# Mutating a nanobody against a Tuwongella immobilis protein

Target sequence: MFRVRNDGESNYDRIKRDVLAIVRDIPAGKVTTYAAIGAALDVMPRHVAYLLAMLTDLEQDDLPWYRVVGLAGKLSTTNPIRAGKQRAFLEAEGISFRGKWQIDAFDLVFFPIAPAAE

Starting nanobody (VHH) sequence: EVQLVESGGGLVQAGGSLRLSCAASGFSIIGAYATWYRQAPGKEREWVAAITSGGVTFYADSVKGRFTISRDNSKNTVYLQMNSLKPEDTAVYYCNVARLTSSGGGRDYWGQGTQVTVSS

Backbone model:
Amino acid sequence: MFRVRNDGESNYDRIKRDVLAIVRDIPAGKVTTYAAIGAALDVMPRHVAYLLAMLTDLEQDDLPWYRVVGLAGKLSTTNPIRAGKQRAFLEAEGISFRGKWQIDAFDLVFFPIAPAAE
Amino acid sequence: EVQLVESGGGLVQAGGSLRLSCAASGFSIIGAYATWYRQAPGKEREWVAAITSGGVTFYADSVKGRFTISRDNSKNTVYLQMNSLKPEDTAVYYCNVARLTSSGGGRDYWGQGTQVTVSS
Repeated sequence: MFRVRNDGESNYDRIKRDVLAIVRDIPAGKVTTYAAIGAALDVMPRHVAYLLAMLTDLEQDDLPWYRVVGLAGKLSTTNPIRAGKQRAFLEAEGISFRGKWQIDAFDLVFFPIAPAAE
Repeated sequence: EVQLVESGGGLVQAGGSLRLSCAASGFSIIGAYATWYRQAPGKEREWVAAITSGGVTFYADSVKGRFTISRDNSKNTVYLQMNSLKPEDTAVYYCNVARLTSSGGGRDYWGQGTQVTVSS
């Protein structure tokens, strides 16, 4: 499926590593967007969303995947169990919701991602 | 000792009702996300119902209108009220509770399951 290139790491694996490093650094009580991560890594937001949706159970237990949301703080509802879990974890960190899937006061909890310098 | 223990399963005739309980010990369900799953012999495990820490509920299409998930934080327990049971509901029912760790991830706890058998 994925090709090993230099040093035993595929392009997919490198992008995944970079996405996960960013996610690990999002502070509790803050969120960022798939678009913000994508812009920082020059990757489409949909690819960021796919990588996070395909995390193993062990990876999900180890990093705050739930702190990454859609534009303007809207949660994806494609997988309702995952969406419910994401909302519950964000609520436990003090994030408020307006309706089922919209973060209230998104601007106050948004954590921007600086692009990598080259 | 961290445990989730399901109870309330059994044999019931079609059209009947059962109430499952999932009691947690060694940790609190406050702030947690709770899900009921089921698995029939030879089939994949499927989710049935879920409830957030704030009480928002979700149901699989196959059980909507018949099953109700609830929680009682003071008893550290999650419930599944199952009404209008059908033979197709026959399965082992599992409780899953997920809550945040201090390290910023989540931790899942699973029970051993309780058998529900619905006879026609």

The target was a methylated-DNA-[protein]-cysteine S-methyltransferase DNA binding domain-containing protein from Tuwongella immobilis. All structures and binding effects here were computed rather than measured. Numbering runs sequentially along each chain, without an antibody scheme.

The site centred on a target helix bearing Ile81, Gly84, Lys85, Ala88 and Phe89, with Asp61 and Tyr66 nearby. The binder's CDR1 and CDR2 loops met this helix, while CDR3 also reached Asp61. Each variant was built on the template, the best design so far, and compared with it.

## Y33V and F58L

Binder Tyr33, in CDR1, hydrogen-bonded to the target's Ile81 backbone and rested on Gly84, Lys85 and Ala88. CDR2's Phe58 lay against target Gly84 and Trp101. Once Y33V and F58L were in the sequence, predicted affinity was lower. No reliable pose emerged. Removing both rings may have left the helix poorly covered.

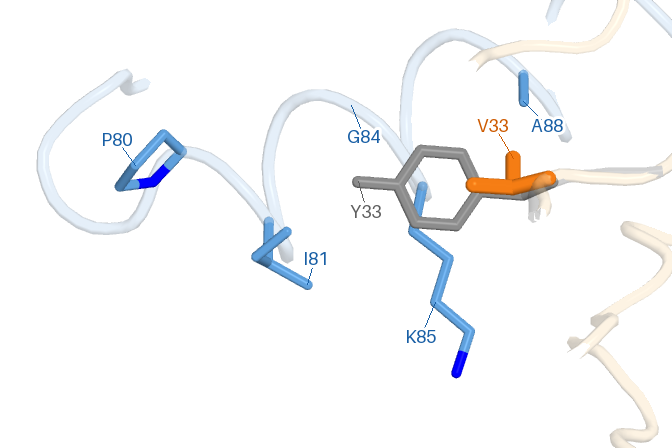
Y33V overlaid on the earlier pose near target Ile81, Gly84, Lys85 and Ala88, with the old side chain gray, the new one orange and target residues blue. In every panel, a dashed line is a polar contact in that particular model; the text follows the consensus of the predictions, so the two can differ.

## Y33F and L100P

Y33F removed the hydroxyl from the binder's helix-facing ring, and L100P replaced a CDR3 leucine touching target Tyr66, Phe89 and Glu93. The pair left the modelled hold on the target far tighter, and this variant became the template.

Phe33 covered target Ile81, Gly84, Lys85 and Ala88, while Pro100 met Phe89 and Ala92. Hydrogen bonds from binder position 33 to Ile81 and from Gly104 to Tyr66 disappeared. A nonpolar ring may suit this patch, and proline may stiffen CDR3, but their contributions were not separated.

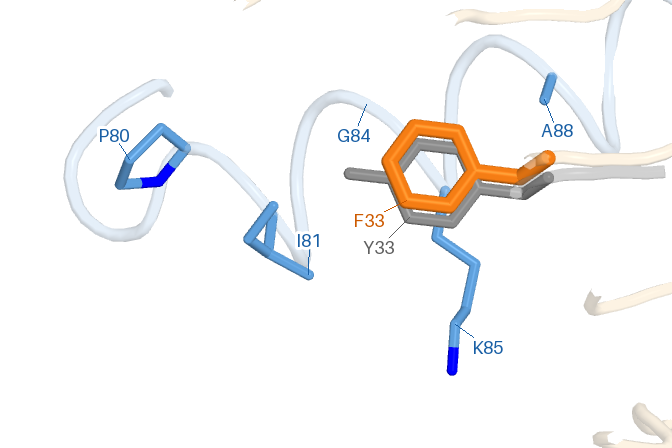
Y33F beside target Ile81, Gly84, Lys85 and Ala88.

## F33Q

F33Q put a polar amide in place of the binder ring spanning target Ile81 to Ala88. With it applied, predicted binding was greatly reduced. Gln33 hydrogen-bonded to the target backbone at Ile81 and Lys85 but no longer reached Ala88, and binder Gly106 lost its bond to target Asp61. New hydrogen bonds, here and elsewhere, apparently could not replace the ring's broad packing.

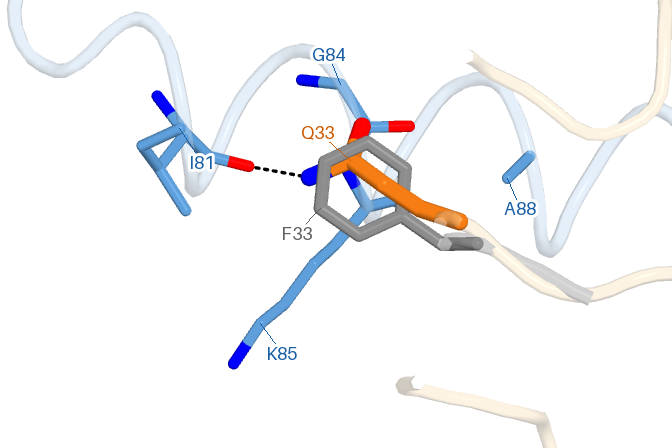
F33Q with target Ile81, Gly84, Lys85 and Ala88.

## G31Y, G54V and G106P

Binder Gly31 grazed target Ala88 and Ala92, while the backbones of Gly54 and Gly106 hydrogen-bonded to target Glu91 and Asp61, respectively. The variant carrying G31Y, G54V and G106P was predicted to bind far more loosely and had no dependable pose. Glycine permits backbone shapes that other residues resist, so any of these mutations could have distorted a loop.

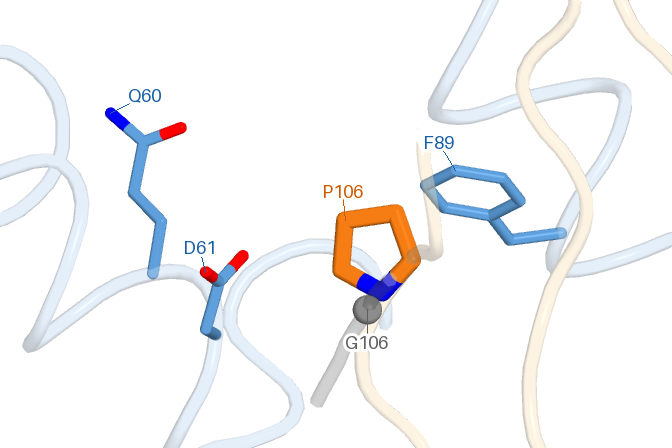
G106P near target Gln60, Asp61 and Phe89.

## T52R

Thr52, in the binder's CDR2, sat against target Gly84, Arg87 and Ala88 and hydrogen-bonded to Glu91. Under T52R, computed affinity moved sharply downward. The placement of the binder became uncertain. Arginine was probably too long for this snug spot, and would have brought positive charge near target Arg87.

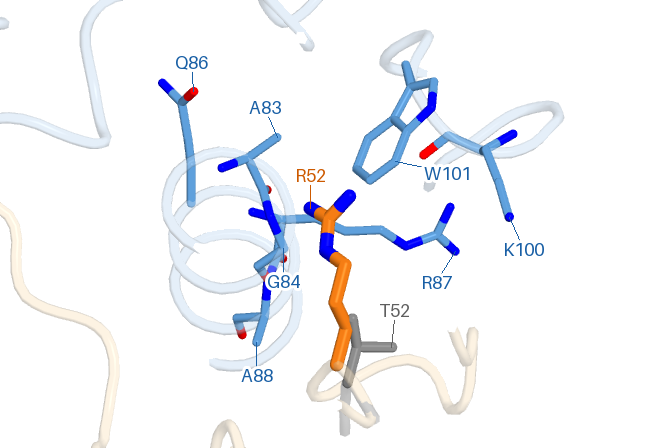
T52R overlaid on the earlier pose near target Gly84, Arg87 and Ala88.

## G104Y

Binder Gly104, in CDR3, only brushed target Leu63, Pro64, Tyr66 and Arg67. The modelled interaction between the target and the G104Y variant suffered badly. Tyr104 hydrogen-bonded to target Arg24 and packed against Asp62, Leu63 and Pro64, but the bond from binder Gly106 to Asp61 vanished. Accommodating the ring may have pulled the loop out of position.

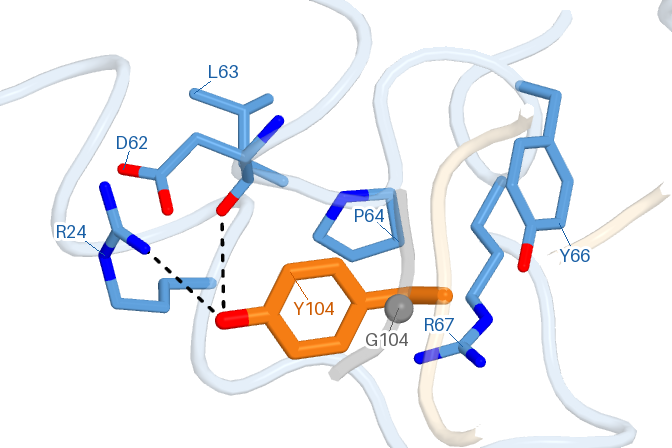
G104Y with target Arg24, Asp62, Leu63 and Pro64.

## T52D

T52D placed a negative charge at the binder threonine that touched the helix and bonded to target Glu91. Once it was present, predicted affinity was much lower. Asp52 made no lasting contact, binder Ser53 and Gly54 lost their bonds to Glu91, and Phe33 left target Ala88. Repulsion from Glu91 plausibly dislodged CDR2, outweighing new contacts with target Ile81 and Lys85.

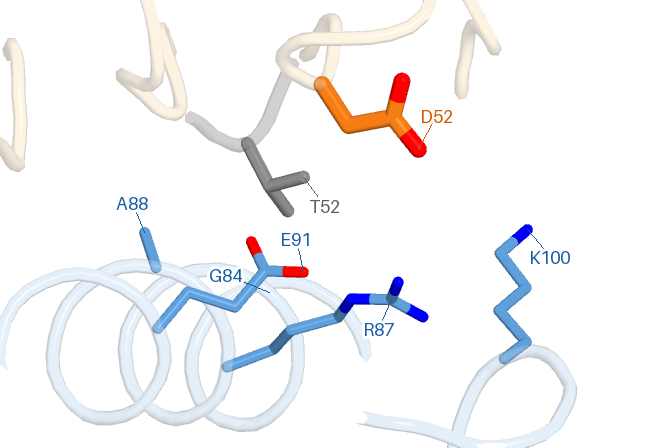
T52D near target Arg87, Ala88 and Glu91.

## F33I, T52H and S53T

Binder Phe33 and Thr52 shared target Gly84 and Ala88, and both Thr52 and Ser53 hydrogen-bonded to Glu91. F33I, T52H and S53T left the expected hold far looser. No convincing pose was found. The close fit to the helix may have been disrupted, though no single mutation could be blamed.

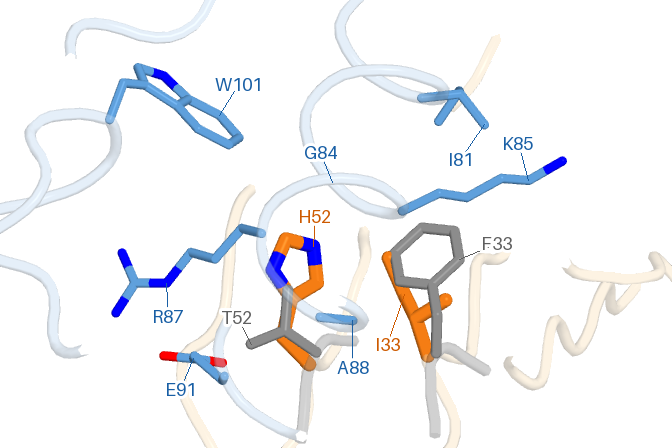
F33I and T52H near target Ile81, Gly84, Ala88 and Glu91.

## G105F

Binder Gly105 lightly touched the target's Gln60 to Pro64 stretch, Tyr66 and Phe89. With G105F applied, modelled binding was severely reduced. Phe105 settled against target Asp62, Leu63 and Pro64, and the pose shifted. Despite new bonds to target Lys85 and Tyr66, binder Phe33 lost Ala88, and Thr52 lost both Gly84 and Ala88. The ring seemingly gained peripheral contacts at the expense of central ones.

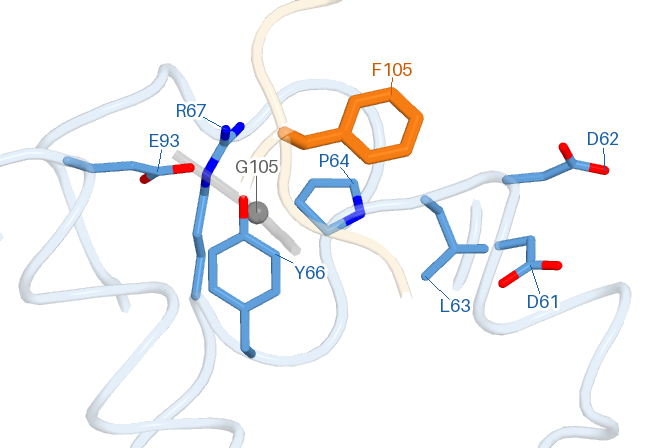
G105F near target Asp62, Leu63 and Pro64, with the old binder overlaid on the new pose.

## G31K, A32S and R99K

These binder positions made only glancing contacts: Gly31 with target Ala88 and Ala92, Ala32 with Ala88, and Arg99 with Phe89. The variant with G31K, A32S and R99K was predicted to bind more tightly and became the template.

Lys31 now packed against target Ala92, while Ser32 and Lys99 remained marginal. Lysine's hydrocarbon stem may have extended the interface, but it was never tested alone.

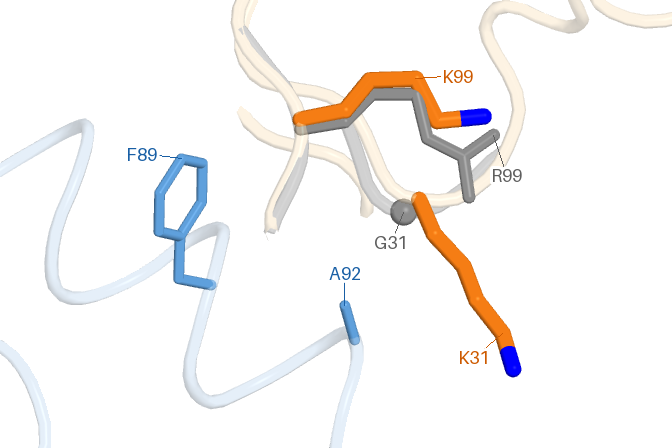
G31K and R99K near target Phe89 and Ala92.

## F33T, F58W and P100V

Binder Phe33 covered the helix, Phe58 touched target Gly84 and Trp101, and Pro100 touched Phe89 and Ala92. Under F33T, F58W and P100V, predicted affinity fell steeply.

The binder shifted. Thr33 bonded to the target backbone at Ala88 and Ala92, Trp58 met target Arg87 and Gly99, and Val100 met Glu93. Binder Trp47 left target Ile81, and Lys31 left Ala92. The altered shapes probably no longer matched the original site.

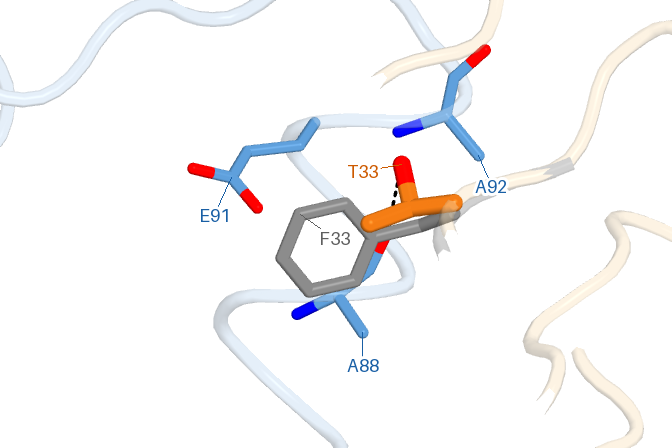
F33T near target Ala88, Glu91 and Ala92, with the old binder overlaid on the new pose.

## F33W, G106Y and D108Q

Binder Phe33 lay on the helix, and Gly106 bonded backbone to backbone with target Asp61. Binder Asp108 formed a salt bridge with target Lys85, though it also sat near the like-charged Asp61. With F33W, G106Y and D108Q, the computed interaction suffered greatly, and no pose could be trusted. Crowding by the larger rings or loss of the salt bridge could have been responsible.

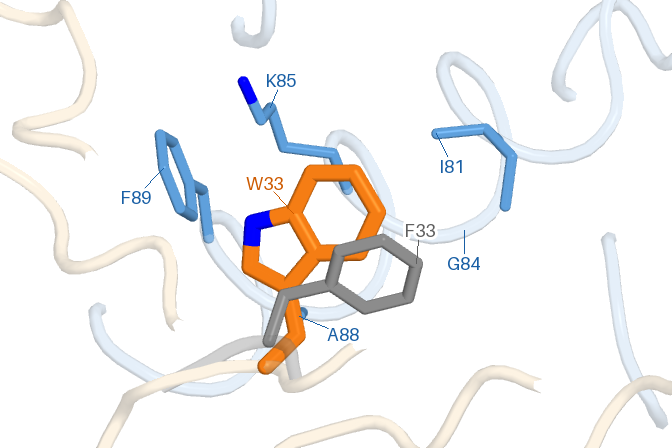
F33W overlaid on the earlier pose near target Ile81, Gly84, Lys85 and Ala88.

## F33N, A50P and S103R

Beside binder Phe33 and its helix contacts, Ala50 just reached target Ile81. Binder Ser103 had no consistent partner. Once F33N, A50P and S103R were introduced, expected affinity was far lower. The pose was unresolved. Asparagine may have repeated glutamine's poor fit, and proline could have disturbed the strand leading into CDR2.

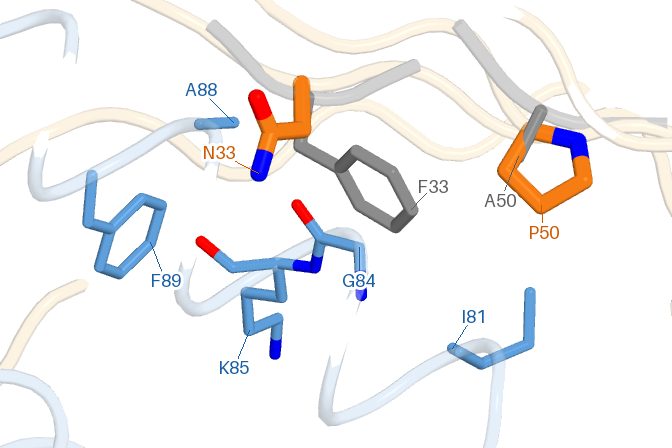
F33N and A50P overlaid on the earlier pose near target Ile81, Gly84 and Ala88.

## T35R, S53G and R107Y

Binder Thr35 and Arg107 skimmed target Ile81 and Asp61, respectively, while Ser53 hydrogen-bonded to Glu91 and the Ala88 backbone. T35R, S53G and R107Y left the predicted hold much looser. There was no credible pose to inspect. Losing the serine hydroxyl or forcing arginine beside Ile81 might explain the decline.

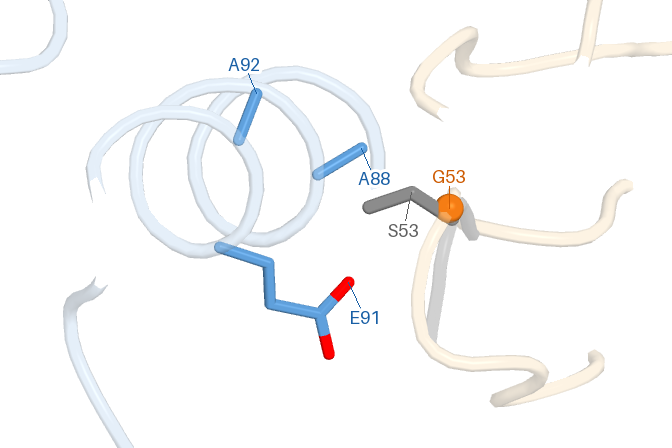
S53G overlaid on the earlier pose near target Ala88, Glu91 and Ala92.

## G54Y

Binder Gly54 used its backbone to hydrogen-bond with target Glu91. With G54Y applied, predicted binding was greatly weakened. Tyr54 packed against Glu91 instead. Binder Thr52 lost its Glu91 bond and Ala88 contact, and Val56 left target Arg87. Despite gains at target Pro80 and Tyr66, the CDR2 turn seemed to need glycine to keep its grip.

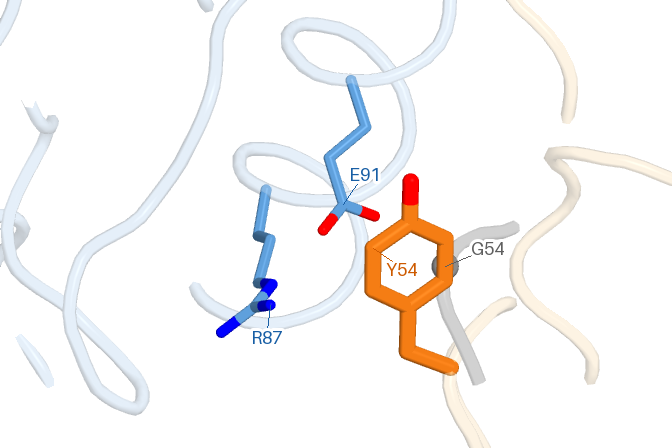
G54Y beside target Arg87 and Glu91.

## F58M

F58M exchanged the binder ring touching target Gly84 and Trp101 for a flexible, nonpolar chain. This variant was predicted to bind more tightly and became the template. Met58 gave up Trp101 and nestled against target Pro80, Ile81 and Gly84. Its unbranched side chain probably followed that surface more closely than the rigid ring could.

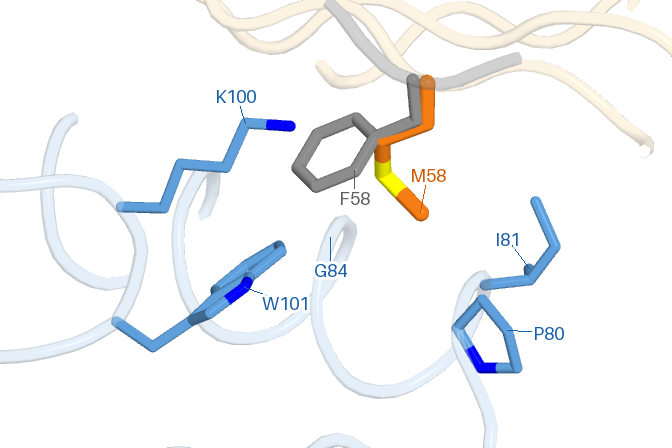
F58M with target Pro80, Ile81, Gly84 and Trp101.

## F33S

F33S shrank the binder ring covering target Ile81, Gly84, Lys85 and Ala88 to a small polar group. Under this mutation, computed affinity dropped sharply. No well-defined pose remained. Serine presumably left a gap at the centre of the interface.

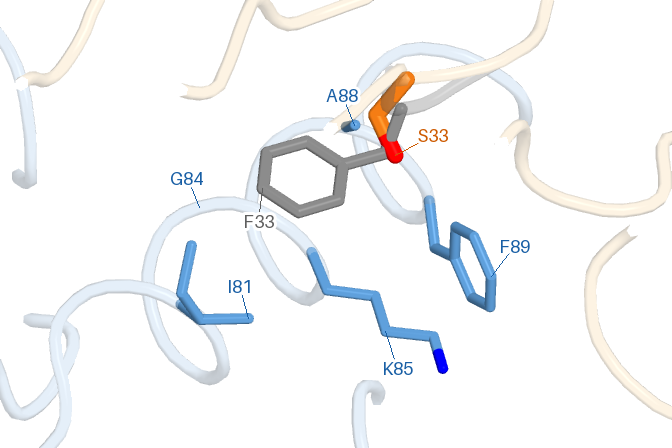
F33S overlaid on the earlier pose near target Ile81, Gly84, Lys85 and Ala88.

## What the predictions favored

The best design carried G31K, A32S, Y33F, F58M, R99K and L100P. It was predicted to bind far better than the starting nanobody, with a confidently modelled interface.

Final sequence: EVQLVESGGGLVQAGGSLRLSCAASGFSIIKSFATWYRQAPGKEREWVAAITSGGVTMYADSVKGRFTISRDNSKNTVYLQMNSLKPEDTAVYYCNVAKPTSSGGGRDYWGQGTQVTVSS

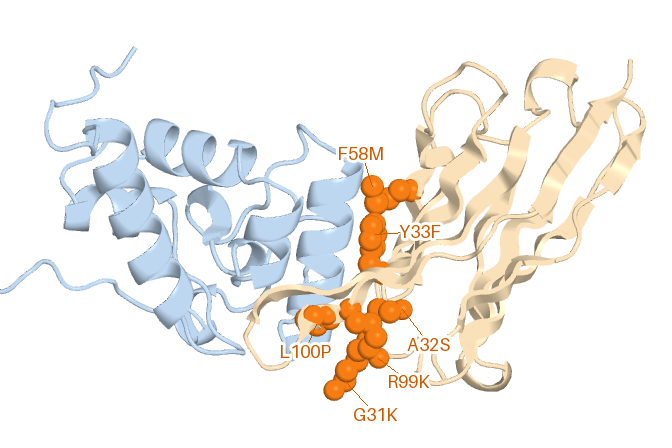
The whole final complex, with the target pale blue, the binder pale orange and side chains that differ from the start as orange spheres.

The predictions favored nonpolar coverage of the target helix: binder Phe33 over Ile81, Gly84, Lys85 and Ala88, with Trp47 and flexible Met58 at the Pro80 end. At the other end, binder Ala98 and Pro100 met target Phe89, and Pro100 and Lys31 met Ala92, although Pro100 and Lys31 arrived only alongside other mutations.

They also favored a compact, uncharged CDR2 turn, with Thr52, Ser53 and Gly54 hydrogen-bonding to target Glu91. In CDR3, the best design kept Gly106's backbone bond to target Asp61 and Asp108's salt bridge to Lys85.

The binder changes to avoid were polar replacements for Phe33, charge at position 52, and aromatic rings at Gly54, Gly104 or Gly105. In these models, new contacts seldom paid for disturbing the helix packing or the bonds to target Glu91 and Asp61.